# Side-chain replacements in a minibinder for Marinobacter acyloxyacyl hydrolase

The target was acyloxyacyl hydrolase from Marinobacter, possibly a single domain of it.

Target sequence: MKTLLRTSRQGLLVIGLGLIGAGAASGETLSLSGSYLPSEVVGGRLSYRSNPLPVVLPVGLGTPTLFLEFSLNSWVEYGRDDEAVTSLAVSPVLQWPLFADHASLFLEAGIGLAMIDFVQIGGRDLSSHFQFEDRIGLSWAYSGNQKSSLNFNIFHYSNAGLKQPNQGLNLLVLGWSYRL

Starting binder: MSLKEYIKDLLRKMKSVAKELRKENREEMKKNGATLETEAKDIYYTAMLDSIDFKLDFFDKLD

Modelled complex:
């Protein structure tokens, strides 16, 4: 406990770098996305998604595939390009095929953890540097080999009431993914 | 069934699972006392339930 706690920041970085290094060999997914809150916020997102995790999921969820996704985001408020908010996140993501015969369109949902370096963006006070990152959306594997996808997600960042105010930030995230 | 109703049904199933996980974790906390792990799980499951409710509300407003 004490050694792990003493190095918890370094441990998080090592886990993140280790997962990136291990995943760079093959099969993982790299994504580039734009993030939008119309008239208020624009940003970019670079994300890296693991291979499917070999876990047993609770009965009743159907047969989704579970991934672990790491992301780096940068958000700017319209008219204030001189101060970006940076976020780092780790999120479990569940993915369900929507049609059994044409497994190229998927529903995605997940809730994970994020850290932000500045707590105010787009007229919102998020108050906490720790945020939950939740999403729901669609992914379309449009290429013939199904390695390329277009992604349409609604992301919600909030601290779930752990600190007030909790105004939250909703972003439309439109992205492109490639399975390595 | 419409895509909207399929998604809402899936969200309701996820809510049921998350509720059960939180209940089991809370029973563990009552029986054996709170730990860092069980406190973290309670916060995470509560946030998950709030997120699911937010998404359900969103789809209800699309009617």
């Amino acid at each position: 406990m004490k050694t792990l706690l003493r190095t918890s920041r370094q441990g998080l970085l090592v886990i993140g770098l280790g997962l990136i290094g291990a995943g760079a060999a093959s099969g993982e997914t790299l994504s580039l996305s734009g993030s939008y809150l119309p008239s208020e916020v624009v940003g970019g997102r670079l994300s890296y998604r693991s291979n499917p995790l070999p876990v047993v999921l609770p009965v009743g969820l159907g047969t989704p595939t579970l991934f672990l996704e790491f992301s780096l985001n940068s958000w700017v408020e319209y008219g204030r390009d001189d101060e970006a908010v940076t976020s780092l996140a780790v999120s479990p993501v569940l993915q369900w095929p929507l049609f059994a015969d044409h497994a190229s369109l998927f529903l995605e949902a997940g809730i994970g953890l994020a850290m932000i370096d500045f707590v105010q963006i787009g007229g919102r006070d998020l108050s906490s540097h720790f945020q939950f990152e939740d999403r729901i959306g669609l992914s379309w594997a449009y290429s013939g080999n199904q390695k390329s996808s277009l992604n349409f997600n609604i992301f919600h960042y909030s601290n779930a009431g752990l600190k007030q105010p909790n105004q939250g930030l909703n972003l439309l995230v439109l992205g492109w993914s490639y399975r390595l | 069934m419409s895509l909207k109703e399929y998604i809402k049904d899936l969200l309701r199933k996820m809510k049921s699972v998350a509720k059960e996980l939180r209940k089991e974790n809370r029973e563990e906390m009552k029986k054996n006392g709170a730990t860092l792990e069980t406190e973290a799980k309670d916060i995470y499951y509560t946030a998950m339930l709030d997120s699911i409710d937010f998404k359900l509300d969103f789809f209800d407003k699309l009617d």

All structures and binding effects described here were computed, and none was measured experimentally.

## 1. A47P and S51K

The starting binder served as the reference, the design to beat. In its second helix, A47 rested against target F132 and S51 hydrogen-bonded to target D134.

Following A47P and S51K, predicted binding was reduced, and the candidate was dropped. It could not be placed confidently on the target. Proline may have distorted the helix, or the long lysine may have lacked room.

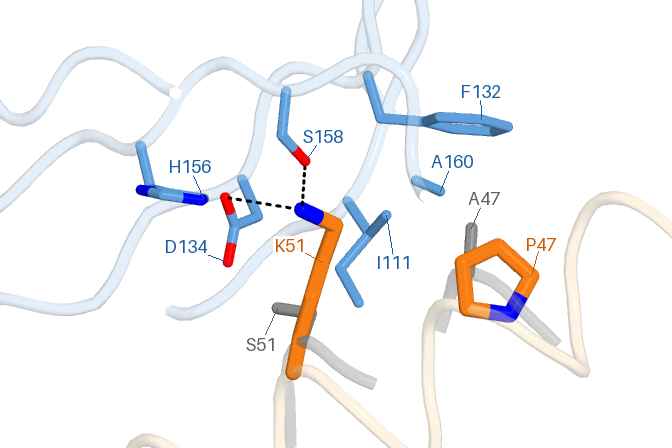
S51K and A47P near target F132 and D134, with old side chains gray, new ones orange and target residues blue. Throughout, dashed lines are the polar contacts of just the one model drawn; some don't hold up in repeat predictions, and the text doesn't count them.

## 2. I7K and A47V

Binder I7, in the first helix, lay against target L107, while A47 met target F132.

The I7K/A47V candidate was predicted to bind less avidly than the reference and was set aside. Its position on the target was uncertain. Lysine put a charge at a hydrophobic contact, and branched valine is bulkier than alanine and less suited to helices, so either could have been responsible.

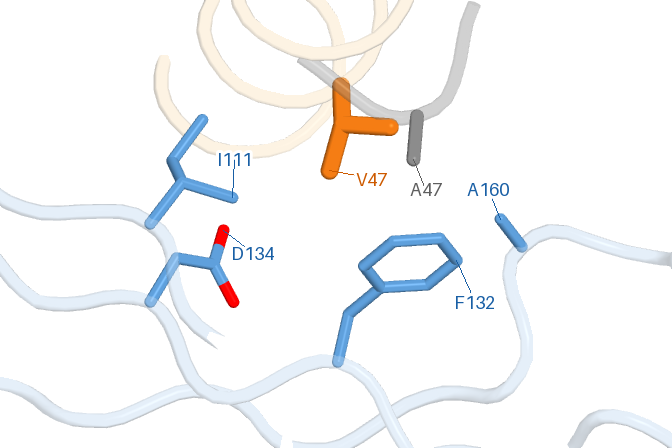
A47V near target I111, F132 and A160.

## 3. A47G and M48A

Both replacements shortened second-helix side chains: A47, which contacted target F132, and M48, which contacted target I111.

The candidate was expected to be about as able to bind as the reference, which stayed in place. Binder G47 only grazed target F132 and A160, and binder I43 lost target L162, but A48 still reached target I111. Apparently methionine's length was unnecessary for that contact.

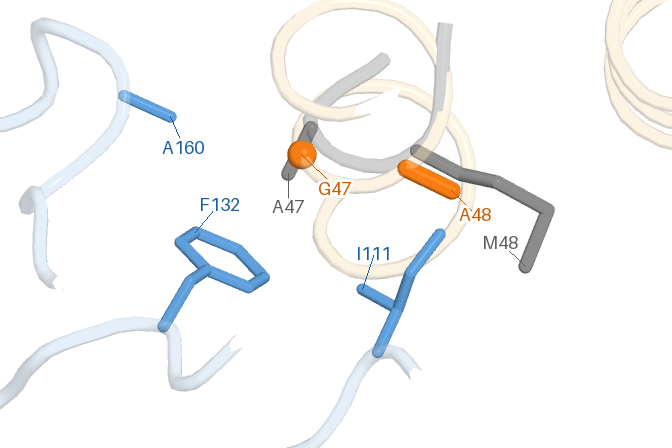
A47G and M48A beside target I111, F132 and A160.

## 4. S51P and F58V

In the second helix, S51 hydrogen-bonded to target D134, and F58 lay against target I154.

Following S51P and F58V, modelled binding was reduced, so neither was kept. No reliable arrangement of the complex emerged. Proline cannot donate the backbone hydrogen bond that a helix needs, and valine may have been too short to replace the aromatic ring.

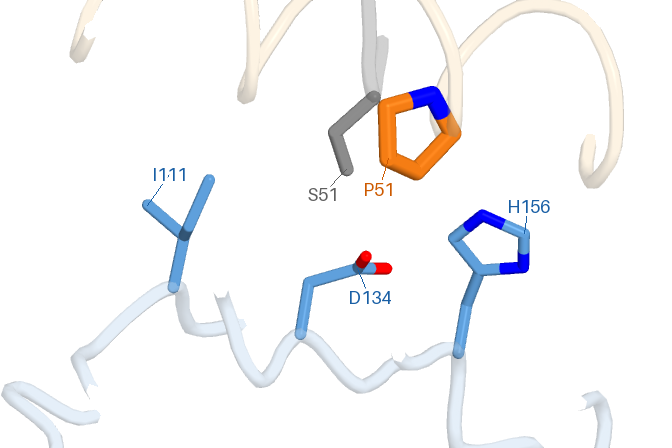
S51P near target I111, D134 and H156.

## 5. Y44M and K55Q

Binder Y44 packed against target I111 and hydrogen-bonded to its backbone. Binder K55 formed a salt bridge with target D134, hydrogen-bonded to the backbone of target R135 and touched target I136.

The Y44M/K55Q candidate was predicted to bind less avidly than the reference and was discarded. Its binding geometry was unresolved. Methionine lacks tyrosine's ring and hydroxyl, and glutamine lacks lysine's charge, but their effects could not be separated.

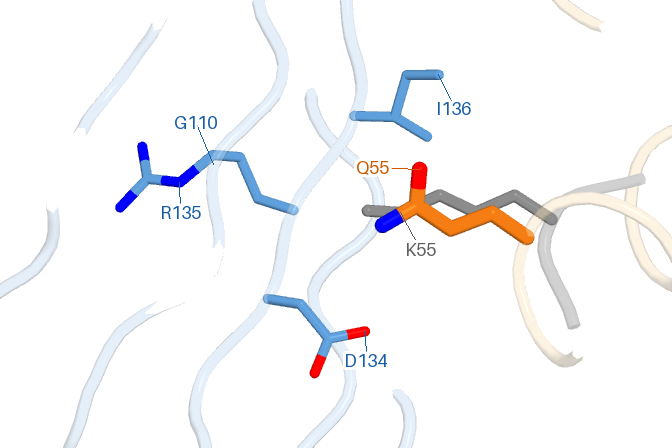
K55Q beside target D134, R135 and I136.

## 6. K13R and F54W

Binder K13, in the first helix, barely reached target G60 and L61. F54, in the second, made only glancing contact with target H156 and N170.

These replacements were predicted to leave the binder better able to bind, and the candidate became the reference. R13 hydrogen-bonded to the backbone of target G60, and W54 settled against target I154 and H156. Arginine's guanidinium group and tryptophan's broader ring plausibly closed small gaps, though neither was tested alone.

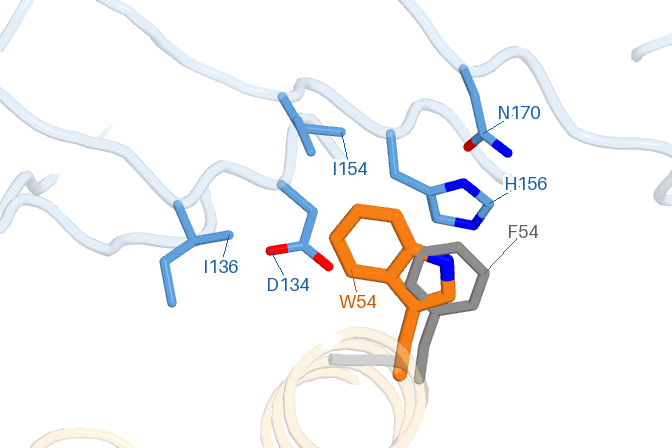
F54W near target I154, H156 and N170.

## 7. L10W and S51H

Binder L10 sat against target L61 and W96, and S51 retained its hydrogen bond to target D134.

Following L10W and S51H, computed binding was sharply reduced, and the reference stood. The model found no convincing placement. Both replacements added rings at existing contacts, which may have held the helices away from the target.

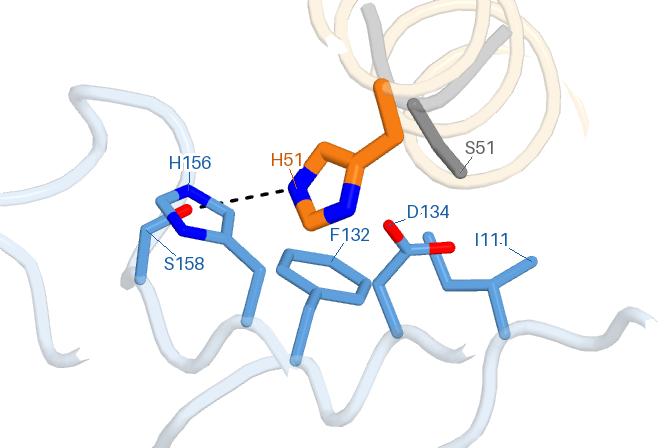
S51H near target F132, D134 and H156.

## 8. L3E and I43S

Binder L3, near the start of the first helix, touched target L98. I43, in the second, touched the target loop residue L162.

The L3E/I43S candidate was predicted to bind less avidly than the reference and was not retained. E3 lay against target F99 instead, S43 only brushed target F132, and binder K55 gained packing against target R135. Exchanging two hydrophobic side chains for polar ones probably cost useful nonpolar contact.

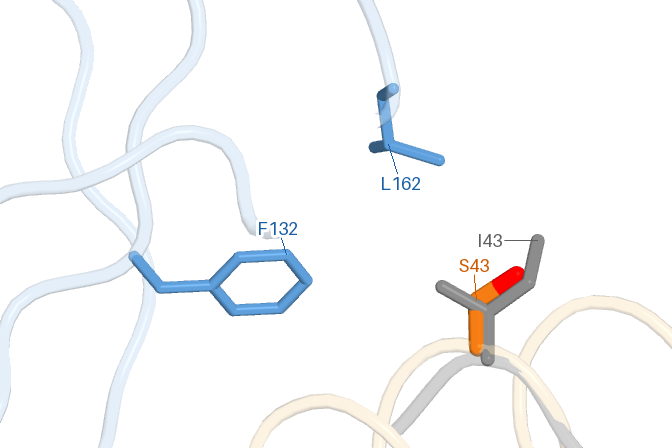
I43S near target F132 and L162.

## 9. M14R and A47S

Binder M14, in the first helix, packed against target L61 and W96, while A47 rested on target F132.

This pair was expected to leave the binder far less able to bind, and it was dropped. The complex could not be modelled with confidence. Burying arginine's charge among hydrophobic residues seemed the likelier problem, although serine's hydroxyl may also have suited its aromatic neighbour poorly.

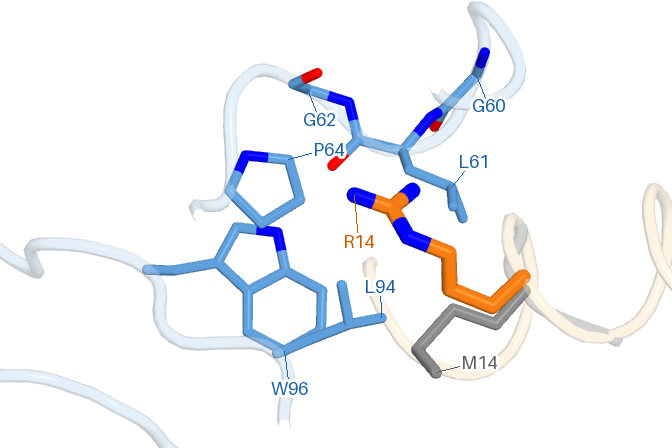
M14R, laid onto the earlier design's pose, near target L61, L94 and W96.

## 10. L3P and Y44E

Binder L3 contacted target L98, and Y44 engaged target I111 through packing and a hydrogen bond to its backbone.

Following L3P and Y44E, predicted binding fell steeply, and the reference was kept. The binder had no well-defined placement. Glutamate offered neither an aromatic face nor a donor for a backbone carbonyl, and proline may have disturbed the start of the first helix.

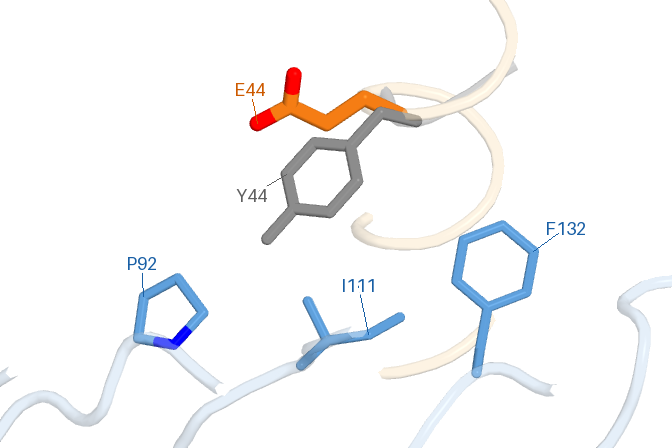
Y44E, laid onto the earlier design's pose, near target P92, I111 and F132.

## 11. M48A and S51G

Binder M48 lay against target I111, and S51, one turn along, hydrogen-bonded to target D134.

The M48A/S51G candidate was predicted to bind more avidly than the reference and took its place. A48 preserved the contact with target I111, while G51 scarcely touched target D134. A gain despite the lost hydrogen bond suggested that a close fit mattered more here, consistent with the poorer candidates carrying lysine or histidine at 51.

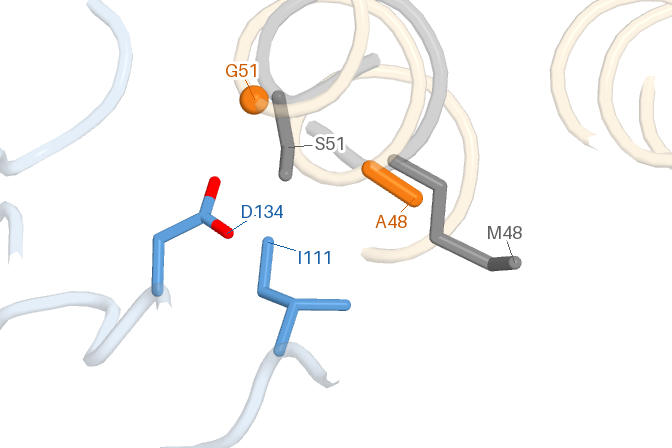
S51G and M48A beside target I111 and D134.

## 12. Y44F and W54H

Binder Y44 still packed against target I111 and bonded to its backbone, and W54 covered target I154 and H156.

These replacements were predicted to leave the binder much less able to bind, so neither was adopted. F44 kept the packing but lost the hydrogen bond. H54 touched target H156 and hydrogen-bonded to target N170, but gave up target I154. In the first helix, Y6 and L10 gained target L107, while M14 moved from target W96 to A109. The new contacts apparently could not compensate for the missing hydroxyl, the smaller ring or both.

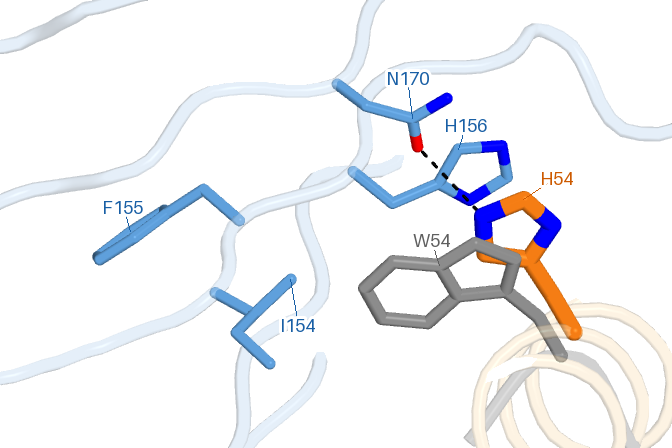
W54H near target I154, H156 and N170.

## 13. A47G and K55D

Binder A47 rested on target F132. K55 formed its salt bridge with target D134 and lay against target R135 and I136.

Following A47G and K55D, predicted binding was greatly enhanced, and the candidate became the reference. G47 lightly touched target I111, F132 and A160. Binder D50 now hydrogen-bonded to target S158 and packed against target A160. Binder M14 exchanged target W96 for A109, and I43 lost target L162.

D55 sat close to the like charge of target D134, normally an unfavorable arrangement, so its contacts did not explain the gain. Smaller side chains may have let the helix settle differently. A47G had appeared in candidate 3 without benefit, but with different neighbours, so neither replacement could take sole credit.

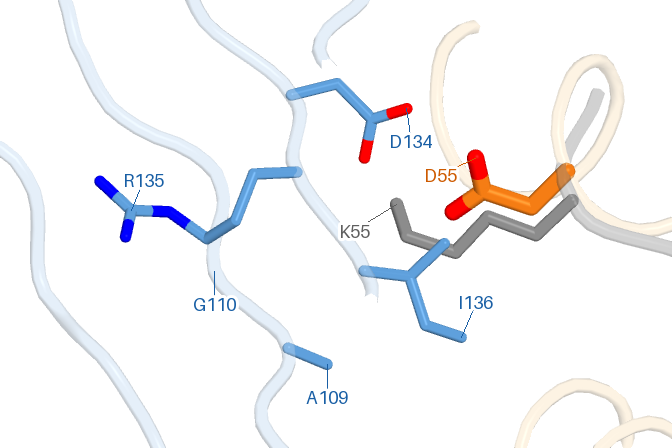
K55D beside target D134, R135 and I136.

## 14. G47L and D50Y

Binder G47 skimmed target I111, F132 and A160, while D50 hydrogen-bonded to target S158 and contacted target A160.

The G47L/D50Y candidate was expected to bind far less avidly than the reference and was discarded. L47 packed against target F132, and Y50 kept target A160 but lost the hydrogen bond. Binder Y44 and A48 both lost packing against target I111, with Y44 now meeting target P92. Binder W54 gained a hydrogen bond to target H156, and M14 returned from target A109 to W96. The added bulk probably displaced the second helix.

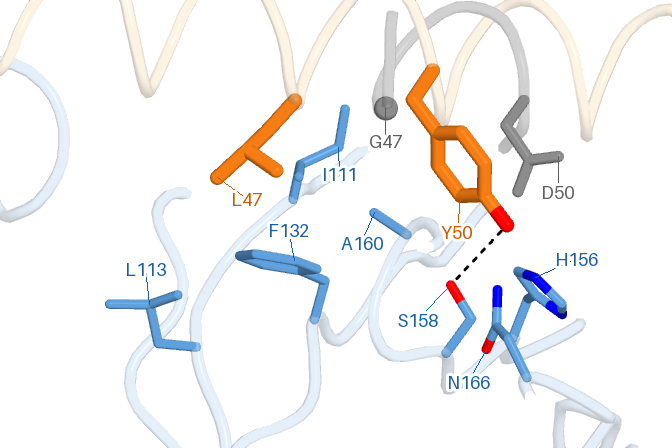
D50Y and G47L near target F132, S158 and A160.

## 15. S16K and K41A

Neither binder S16, in the first helix, nor K41, in the second, had lasting contact with the target.

The candidate was predicted to be about as able to bind as the reference, which was retained. The new residues made no steady contact either, which probably explained the lack of effect.

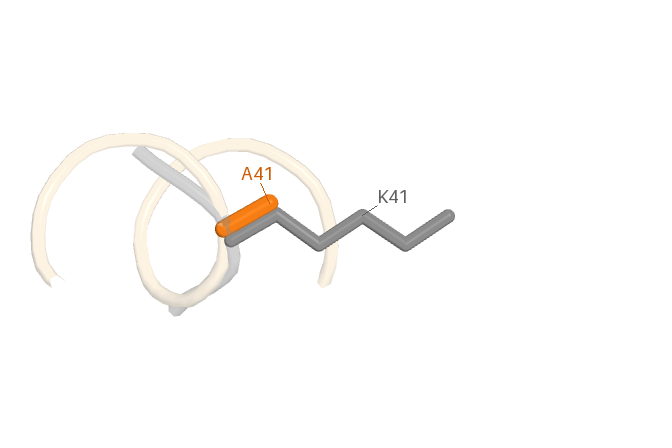
K41A, with no target residue close enough to be drawn.

## 16. A48M and W54F

These replacements restored two starting residues. Binder A48 touched target I111, and W54 lay across target I154, H156 and N170.

Following A48M and W54F, modelled binding was reduced, and the reference stayed. M48 still met target I111, but F54 lost target I154. Binder D55 gained target I136, and M14 lost target A109. Less aromatic coverage at 54, more bulk at 48 or both could have caused the decline.

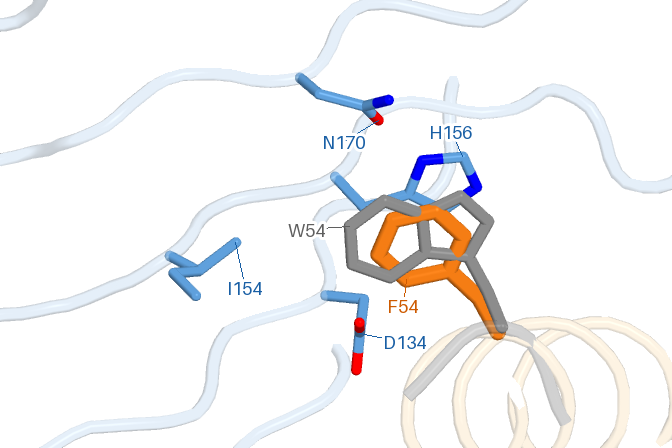
W54F near target I154, H156 and N170.

## The final design

Candidate 13 was the best overall, carrying K13R, A47G, M48A, S51G, F54W and K55D. It was predicted to bind far better than the starting design, with a confidently modelled interface.

Final binder: MSLKEYIKDLLRRMKSVAKELRKENREEMKKNGATLETEAKDIYYTGALDGIDWDLDFFDKLD

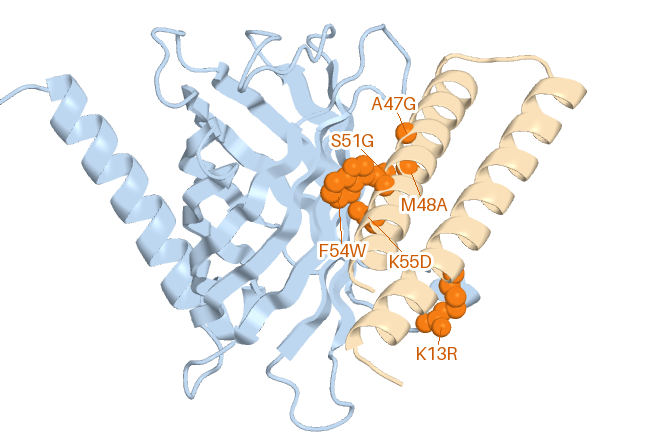
The final complex, with the target pale blue, the binder pale orange and side chains that differ from the start as orange spheres.

## What the predictions favored

Because replacements came in pairs, these preferences were inferences. In the binder's first helix, the predictions favored hydrophobic residues at 3, 7, 10 and 14, facing target L98, L107, W96, L61 and A109, with R13 bonding to the target's G60 backbone.

In the second helix, they favored small residues at 47, 48 and 51, near target F132, I111 and D134. Around these, Y44 supplied a ring and hydroxyl to target I111, D50 bonded to target S158, and W54 covered target I154, H156 and N170. Binder F58 and F59 added hydrophobic contact with target I154 and I136. A salt bridge from position 55 to target D134 was dispensable in the final design, although aspartate's own contribution remained unexplained.

The predictions disfavored prolines in the helices, charges at the first helix's hydrophobic contacts, added bulk at 10, 47, 50 or 51, loss of the tyrosine at 44, and smaller rings at 54.